Editing a nanobody against tRNA-specific adenosine deaminase

Target, tRNA-specific adenosine deaminase from Pseudomonadota: MSCAFSEARAAMERGEVPVGAVIVRNGKILSFAGNQTLGDRDPTSHAEILAIRRACSAENSERLTGCDLYVTLEPCAMCAAAISFARLRRLYFAAPDPKGGAVEHGARFFSQPTCHHAPEIYGGIRALEAAEMLTSFFLSRR

Starting nanobody, numbered sequentially along the chain: QVQLQESGGGLVQAGGSLRLSCAASGSSISNDATGWYRQAPGKQREFVAISAYEQARYAGSVKGRFTISRDNAKNTVYLQMNSLEPEDTAVYYCNVNSVFDEYWGQGTQVTVSA

Modelled complex:
Amino acid sequence: MSCAFSEARAAMERGEVPVGAVIVRNGKILSFAGNQTLGDRDPTSHAEILAIRRACSAENSERLTGCDLYVTLEPCAMCAAAISFARLRRLYFAAPDPKGGAVEHGARFFSQPTCHHAPEIYGGIRALEAAEMLTSFFLSRR
Amino acid sequence: QVQLQESGGGLVQAGGSLRLSCAASGSSISNDATGWYRQAPGKQREFVAISAYEQARYAGSVKGRFTISRDNAKNTVYLQMNSLEPEDTAVYYCNVNSVFDEYWGQGTQVTVSA
Repeated sequence: MSCAFSEARAAMERGEVPVGAVIVRNGKILSFAGNQTLGDRDPTSHAEILAIRRACSAENSERLTGCDLYVTLEPCAMCAAAISFARLRRLYFAAPDPKGGAVEHGARFFSQPTCHHAPEIYGGIRALEAAEMLTSFFLSRR
Repeated sequence: QVQLQESGGGLVQAGGSLRLSCAASGSSISNDATGWYRQAPGKQREFVAISAYEQARYAGSVKGRFTISRDNAKNTVYLQMNSLEPEDTAVYYCNVNSVFDEYWGQGTQVTVSA
């Protein structure tokens, strides 16, 4: 999770929502990303999407079997679907997102009958630290 | 526990080049994200570069001039700094992020004279 928080801080310095993501296989970091929707002018450039794309490119594969995703905020529905399509083994997330999350909230994507692959899910990892970063970002943008 | 020691800093004229080194000891960094940050006097520490596996990312202000690399056999991270400008003057810090832990070096001074 440490690298994911570093990417979240870097995103905040760019004026982006401070969300960071890291993909790991067997202790090895395969990819990392922060949110870039404003910088890329692309509403799909979430940290999770960028991390998945970068890891797949590096591994020359459309699948990340045996890989774990660490992300600082509960994934939205778009990212949850990407996690499923990538066949990720485990999802670790820090802060819950009652408004936009789709893992424990909203759509609860991995519980749906049309979801063909769900990772093992672990939420709440360093949740207070992640929530403080997000709160600080939004206050600075008032 | 990982310990980081930077070297290679110094005084250089604008337009010149330096290569910073960061030697890691205690355990291998081959699986980790490695990076460089810098802090100019009176300013906050800022991101310079980070790499892991097949990916590297740079601050906009150094893109195209700086290159991060590493030698896993020597357990060492490098920052090649070309076309240096006076605004690159700062203390440069090595950073290593594992899945679980974050480590920092003591810093090395880089001074770019006009």

Every structure and every effect on binding described here was computed, not measured.

Step 1. The edit I50L was made in the binder's CDR2, where isoleucine rested against target F32. It was predicted to be harmless but no improvement, and the starting sequence remained the working design. Leucine kept the same contact, probably because either aliphatic isomer could offer the aromatic ring a suitable nonpolar surface.

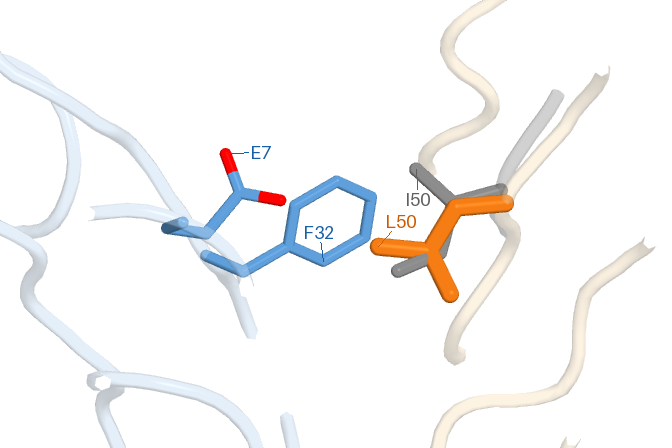
Binder edit I50L near target E7 and F32, with the old side chain in gray, the new one in orange and target residues in blue. Each close-up shows one of several predicted models, with close polar atoms joined by dashes; a bond that most other predictions lack is treated as absent in the text.

Step 2. Q55N in CDR2 was combined with N97Q and S98T in CDR3. Q55 had touched target F32 and hydrogen-bonded to its backbone; N97 had hydrogen-bonded to target S2 and touched C3; S98 had only grazed target S2, C3 and I29. The variant came out behind in the prediction and was dropped. It could not be placed reliably on the target. Changing the reach of the amides may have disturbed their hydrogen bonds, but no edit could be singled out.

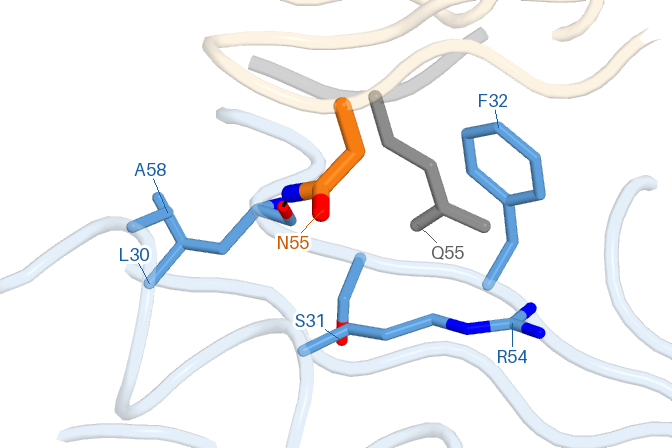
Binder edit Q55N with target L30, S31, F32, R54 and A58.

Step 3. R57Y replaced a CDR2 arginine that formed a salt bridge with target E7 while lying close to the like-charged target R14. The result was a large predicted loss, and arginine stayed. No dependable binding arrangement emerged. Tyrosine carries no positive charge, so the likely reading was that the pairing with E7 mattered more than any relief from repulsion by R14.

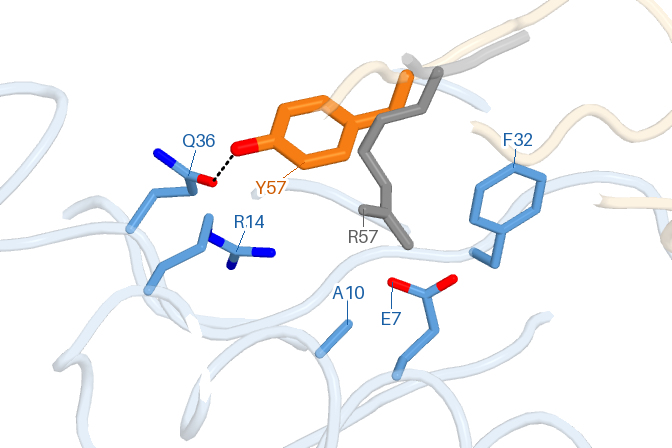
Binder edit R57Y with target E7, A10, R14, F32 and Q36.

Step 4. N31I in CDR1 accompanied S98E and D101G in CDR3. N31 had lain against target G27 and K28, its backbone hydrogen-bonded to that of I29. S98 had slight contact with target S2, C3 and I29, and D101 with S2. Together the edits were expected to reduce affinity sharply and were discarded. The modelled complex was uncertain. Isoleucine can make the same backbone bond as asparagine, so altered loop shape or charge was a possible cause.

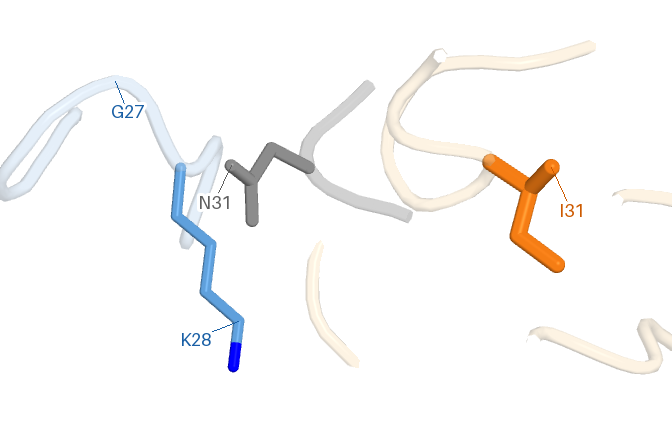
Binder edit N31I, laid onto the earlier design's pose, with target G27 and K28.

Step 5. The next edits were A52L, Y53Q and N97E. In CDR2, A52 had sat against target I29 and F32, while Y53 lay across target K28, L30, A58 and E59 and hydrogen-bonded to E59. N97 had engaged target S2 and C3. This set fell far behind in the prediction and was rejected. Its position on the target was unresolved. Crowding at 52, loss of the broad ring at 53 and a new charge at 97 could each have contributed.

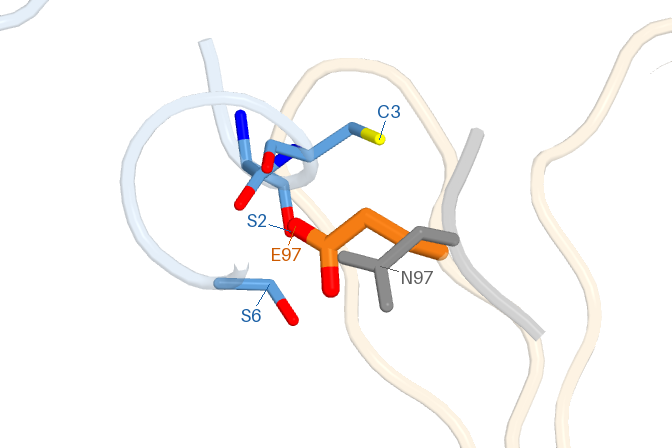
Binder edit N97E, laid onto the earlier design's pose, with target S2, C3 and S6.

Step 6. D32E lengthened an acidic CDR1 side chain that only brushed target I29. The edit was predicted to be very harmful and was not kept. No reliable pose was obtained, and so faint an original contact did not explain the loss. The shorter aspartate may have helped to hold the binder's own loop in shape.

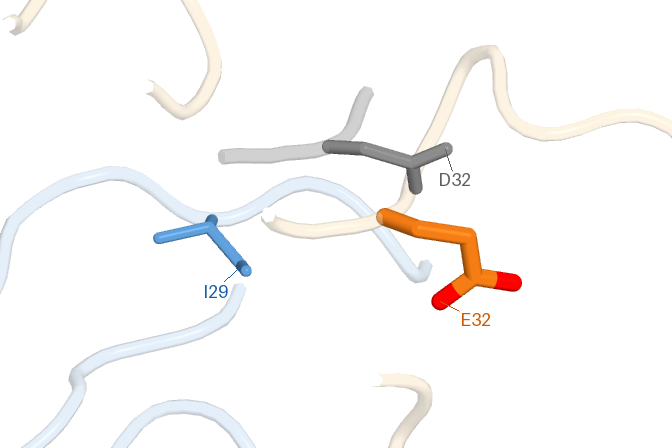
Binder edit D32E with target I29.

Step 7. A52Q, Q55Y and S98R enlarged three binder side chains. A52 had contacted target I29 and F32, Q55 had met the ring and backbone of F32, and S98 had skimmed target S2, C3 and I29. A large predicted loss followed, leaving the working design unchanged. The variant had no well-defined placement. Extra bulk around F32 might have held the surfaces apart, although the edits were not tested separately.

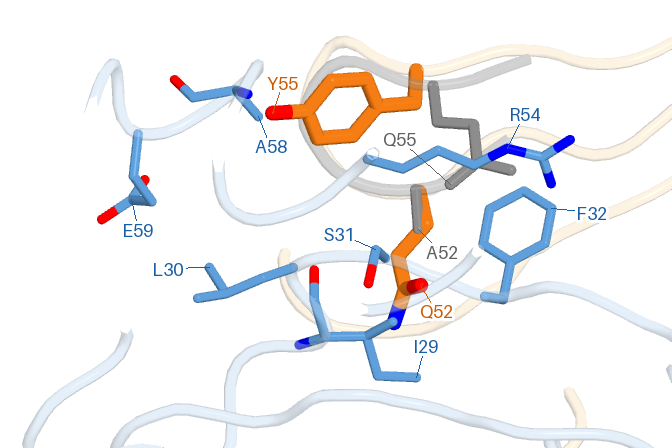
Binder edits Q55Y and A52Q, laid onto the earlier design's pose, with target I29 to F32, R54, A58 and E59.

Step 8. I50Y put an aromatic ring in place of the binder isoleucine adjoining target F32. It was expected to reduce affinity greatly and was set aside. Where leucine had preserved the contact, tyrosine gave no trustworthy complex. The space beside F32 probably accommodated a flexible aliphatic group more readily than a long, rigid phenol.

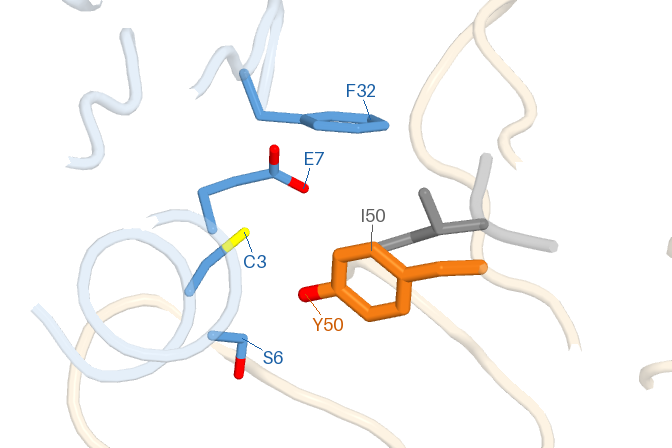
Binder edit I50Y with target C3, S6, E7 and F32.

Step 9. I50A, A52M and Y53R all fell in CDR2. I50 had touched target F32, A52 both I29 and F32, and Y53 the patch formed by target K28, L30, A58 and E59. The combination came out far behind in the prediction and was abandoned. Its binding geometry remained in doubt. Arginine could in principle pair with E59, but it would also lie near K28, and the other edits reshaped the nonpolar surface facing F32.

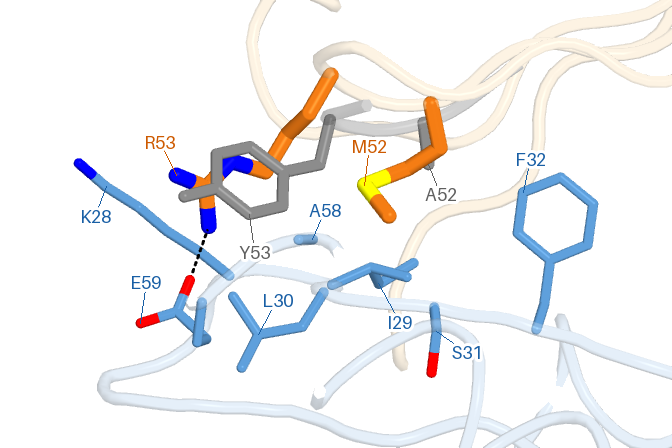
Binder edits Y53R and A52M with target K28 to F32, A58 and E59.

Step 10. I50L and Q55N were tried again, now with E54A in the same loop. I50 and Q55 had both contacted target F32, the latter also bonding to its backbone, whereas binder E54 had scarcely reached target A58. The variant showed a predicted gain and became the working design. A54 made a backbone-to-backbone hydrogen bond with target L30 and lay against S31. N55 kept the F32 interactions and also reached target R54, while L50 stayed on F32. Elsewhere, binder A33 met target I29 and binder R57 met F32, though A52 lost I29. Removing the glutamate may have let CDR2 settle closer to the target strand. Since I50L alone had been neutral, the gain probably involved 54, 55 or the combination.

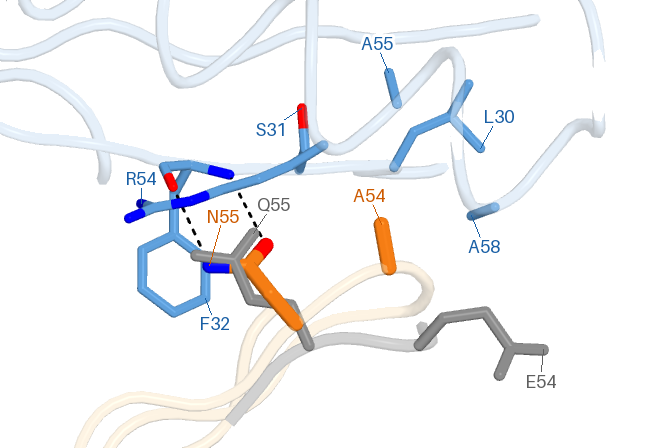
Binder edits Q55N and E54A with target L30, S31, F32, R54, A55 and A58.

Step 11. A52V was joined by V99Y and F100Y in CDR3. A52 had touched target F32. V99 had nestled among target V24, G27 and Y70, with a backbone hydrogen bond to M1, and F100 had marginal contact with target S2. The edits were predicted to be strongly harmful and went no further. The complex could not be modelled with confidence. Tyrosine may have been too large for the valine's site, though crowding at 52 was also plausible.

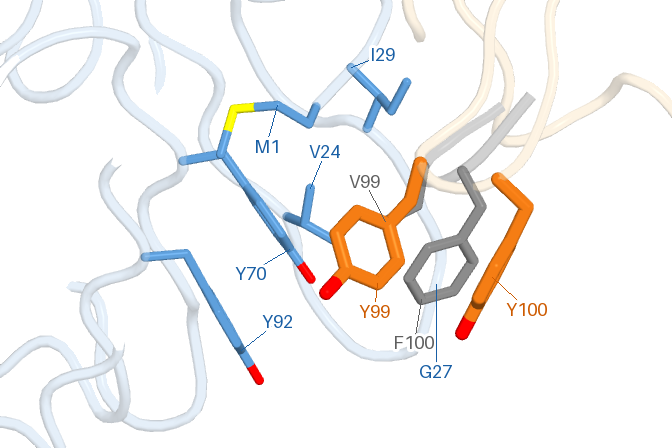
Binder edits V99Y and F100Y, laid onto the earlier design's pose, with target M1, V24, G27, I29, Y70 and Y92.

Step 12. The binder received L50F, S51I and S98M. L50 had leaned on target F32, while S51 and S98 had only glanced off target F32 and I29, respectively. The predicted loss was large, and none was retained. No clear docking arrangement was found. An aromatic ring at 50 was again a suspect, consistent with step 8, but the accompanying edits could not be cleared.

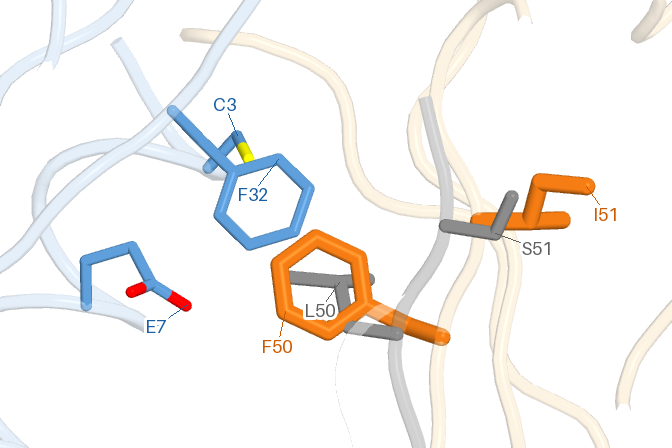
Binder edits L50F and S51I, laid onto the earlier design's pose, with target C3, E7 and F32.

Step 13. F100I exchanged a CDR3 ring that had little contact with target S2 for a branched aliphatic group. Predicted affinity was essentially unchanged, and the working design kept phenylalanine. Isoleucine made no persistent contact with the target, suggesting that this position was peripheral and did not require a ring.

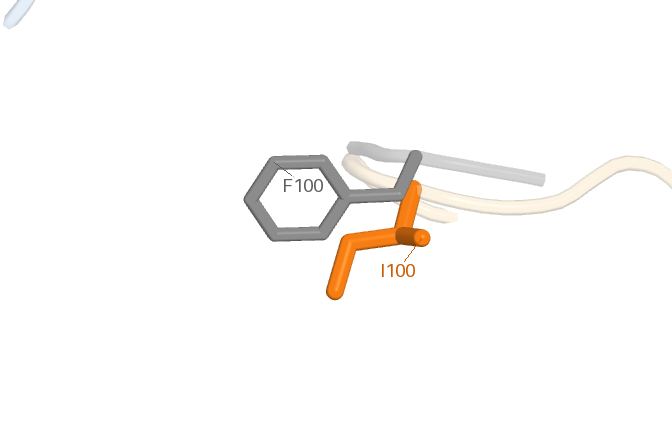
Binder edit F100I, with no target residue close enough to be drawn.

Step 14. N97H changed a CDR3 asparagine that, in the working design, touched target C3 but no longer hydrogen-bonded to S2. The edit was expected to enhance affinity greatly and was carried forward. Histidine lay against both target S2 and C3, hydrogen-bonding to S2 and to the backbone of C3. Its flat ring, with nitrogens able to donate or accept hydrogen bonds, probably suited the exposed polar groups at the start of this helix while covering more surface.

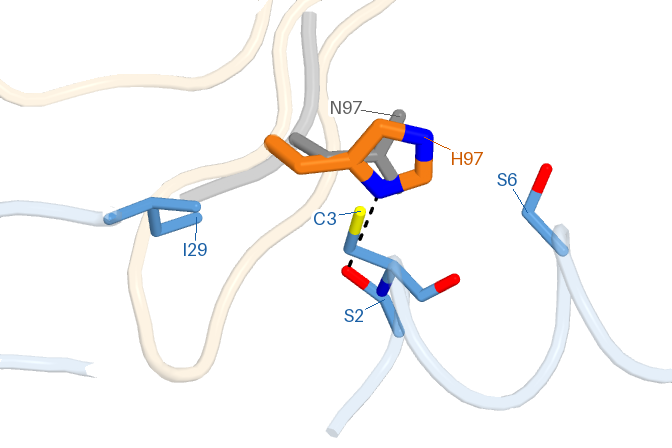
Binder edit N97H with target S2, C3, S6 and I29.

Step 15. A52G removed the binder methyl group that rested on target F32. The variant came out far behind in the prediction, so alanine was retained. Glycine hardly reached F32, and binder R57 also lost its contact with that residue, although Y53 gained contact with target E59. The methyl probably filled a small space beside the ring, and glycine may also have loosened CDR2.

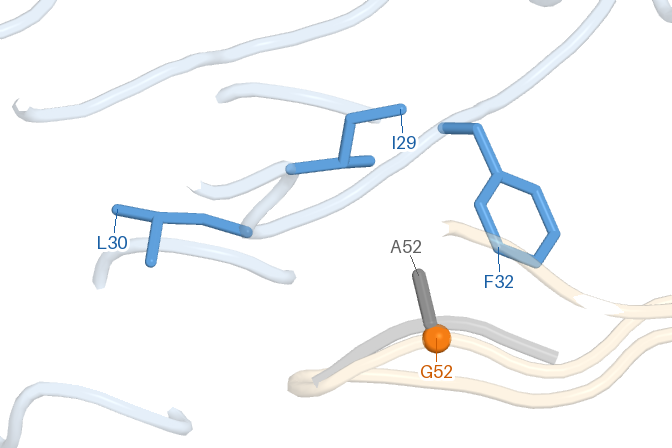
Binder edit A52G with target I29, L30 and F32.

Step 16. Y53D, N55K and H97L altered three hydrogen-bonding positions in the binder. Y53 had covered target K28, L30 and A58 and bonded to E59; N55 had bonded to the F32 backbone and touched target F32 and R54; H97 had bonded to target S2 and C3. A steep predicted loss ruled the set out. No credible pose remained. Aspartate near E59 and lysine near R54 could have brought like charges together, while leucine could not reproduce histidine's hydrogen bonds.

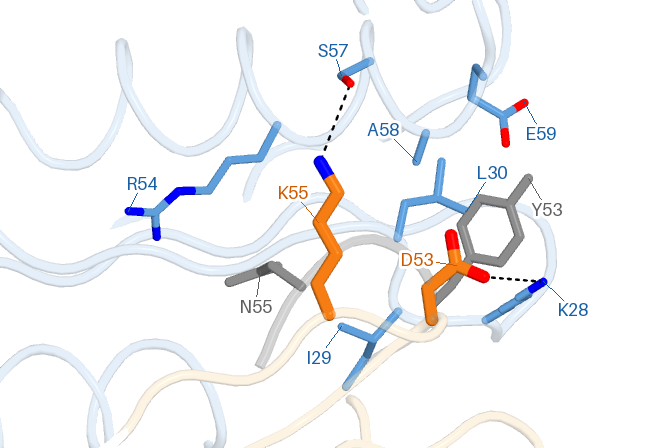
Binder edits Y53D and N55K with target K28, I29, L30, R54, S57, A58 and E59.

Step 17. A56S in CDR2 was combined with S98K and F100M in CDR3. A56 had grazed target F32, S98 had brushed target S2 and I29, and F100 now rested on target Y70. The edits were predicted to be helpful and entered the working design. S56 and K98 kept the same faint contacts, M100 only skimmed target M1 and Y70, and binder Y53 gained contact with E59. These small shifts did not clearly explain the gain, and no one edit could be credited.

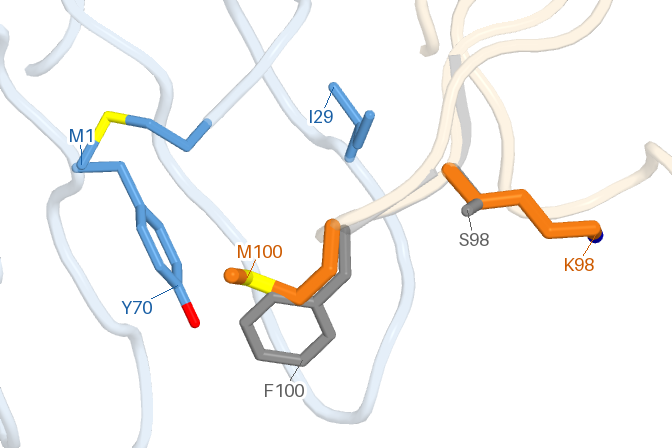
Binder edits F100M and S98K with target M1, I29 and Y70.

Step 18. N55T replaced the CDR2 asparagine that hydrogen-bonded to the target F32 backbone and touched target F32 and R54. It was expected to reduce affinity and was not adopted. Threonine still touched F32 but lost both the hydrogen bond and R54, while binder A52 regained target I29. Its shorter side chain probably could not reach the backbone as asparagine and glutamine had.

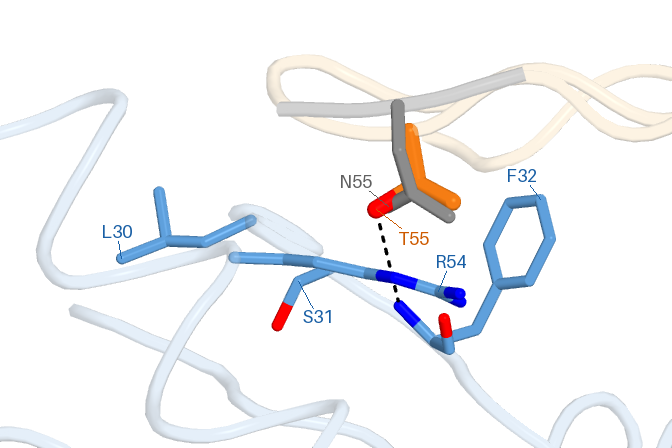
Binder edit N55T with target L30, S31, F32 and R54.

The best design overall was that of step 17, carrying I50L, E54A, Q55N, A56S, N97H, S98K and F100M. It came out far ahead of the start in the prediction, with a confidently modelled interface.

Final nanobody: QVQLQESGGGLVQAGGSLRLSCAASGSSISNDATGWYRQAPGKQREFVALSAYANSRYAGSVKGRFTISRDNAKNTVYLQMNSLEPEDTAVYYCNVHKVMDEYWGQGTQVTVSA

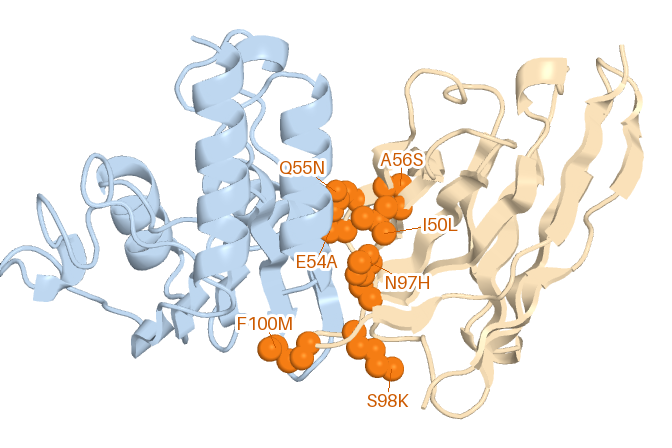
The final complex, with the target in pale blue, the binder in pale orange and side chains that differ from the start as orange spheres.

The predictions favored a binder that fitted closely along the target strand from K28 to F32 and gripped the start of the first helix. Around target F32, they favored an aliphatic residue at binder position 50, alanine at 52 and an amide at 55 able to reach the backbone. Binder N31 and A54 supplied backbone hydrogen bonds to target I29 and L30. At the helix, histidine at 97 gave the clearest single predicted gain through target S2 and C3, while framework Y37 hydrogen-bonded to target S6. Binder R57 provided a positive charge for target E7. Binder Y53, spanning target K28, L30, A58 and E59, and V99, against target V24, G27 and Y70, also appeared worth keeping, although neither was changed alone.

The predictions disfavored tyrosine at binder position 50 or 57, glycine at 52, threonine at 55 and glutamate at 32. Larger residues at 52 appeared only in losing combinations. Positions 56, 98 and 100 left some room for variation, but the loss with D32E warned that a residue with little target contact was not necessarily free to change.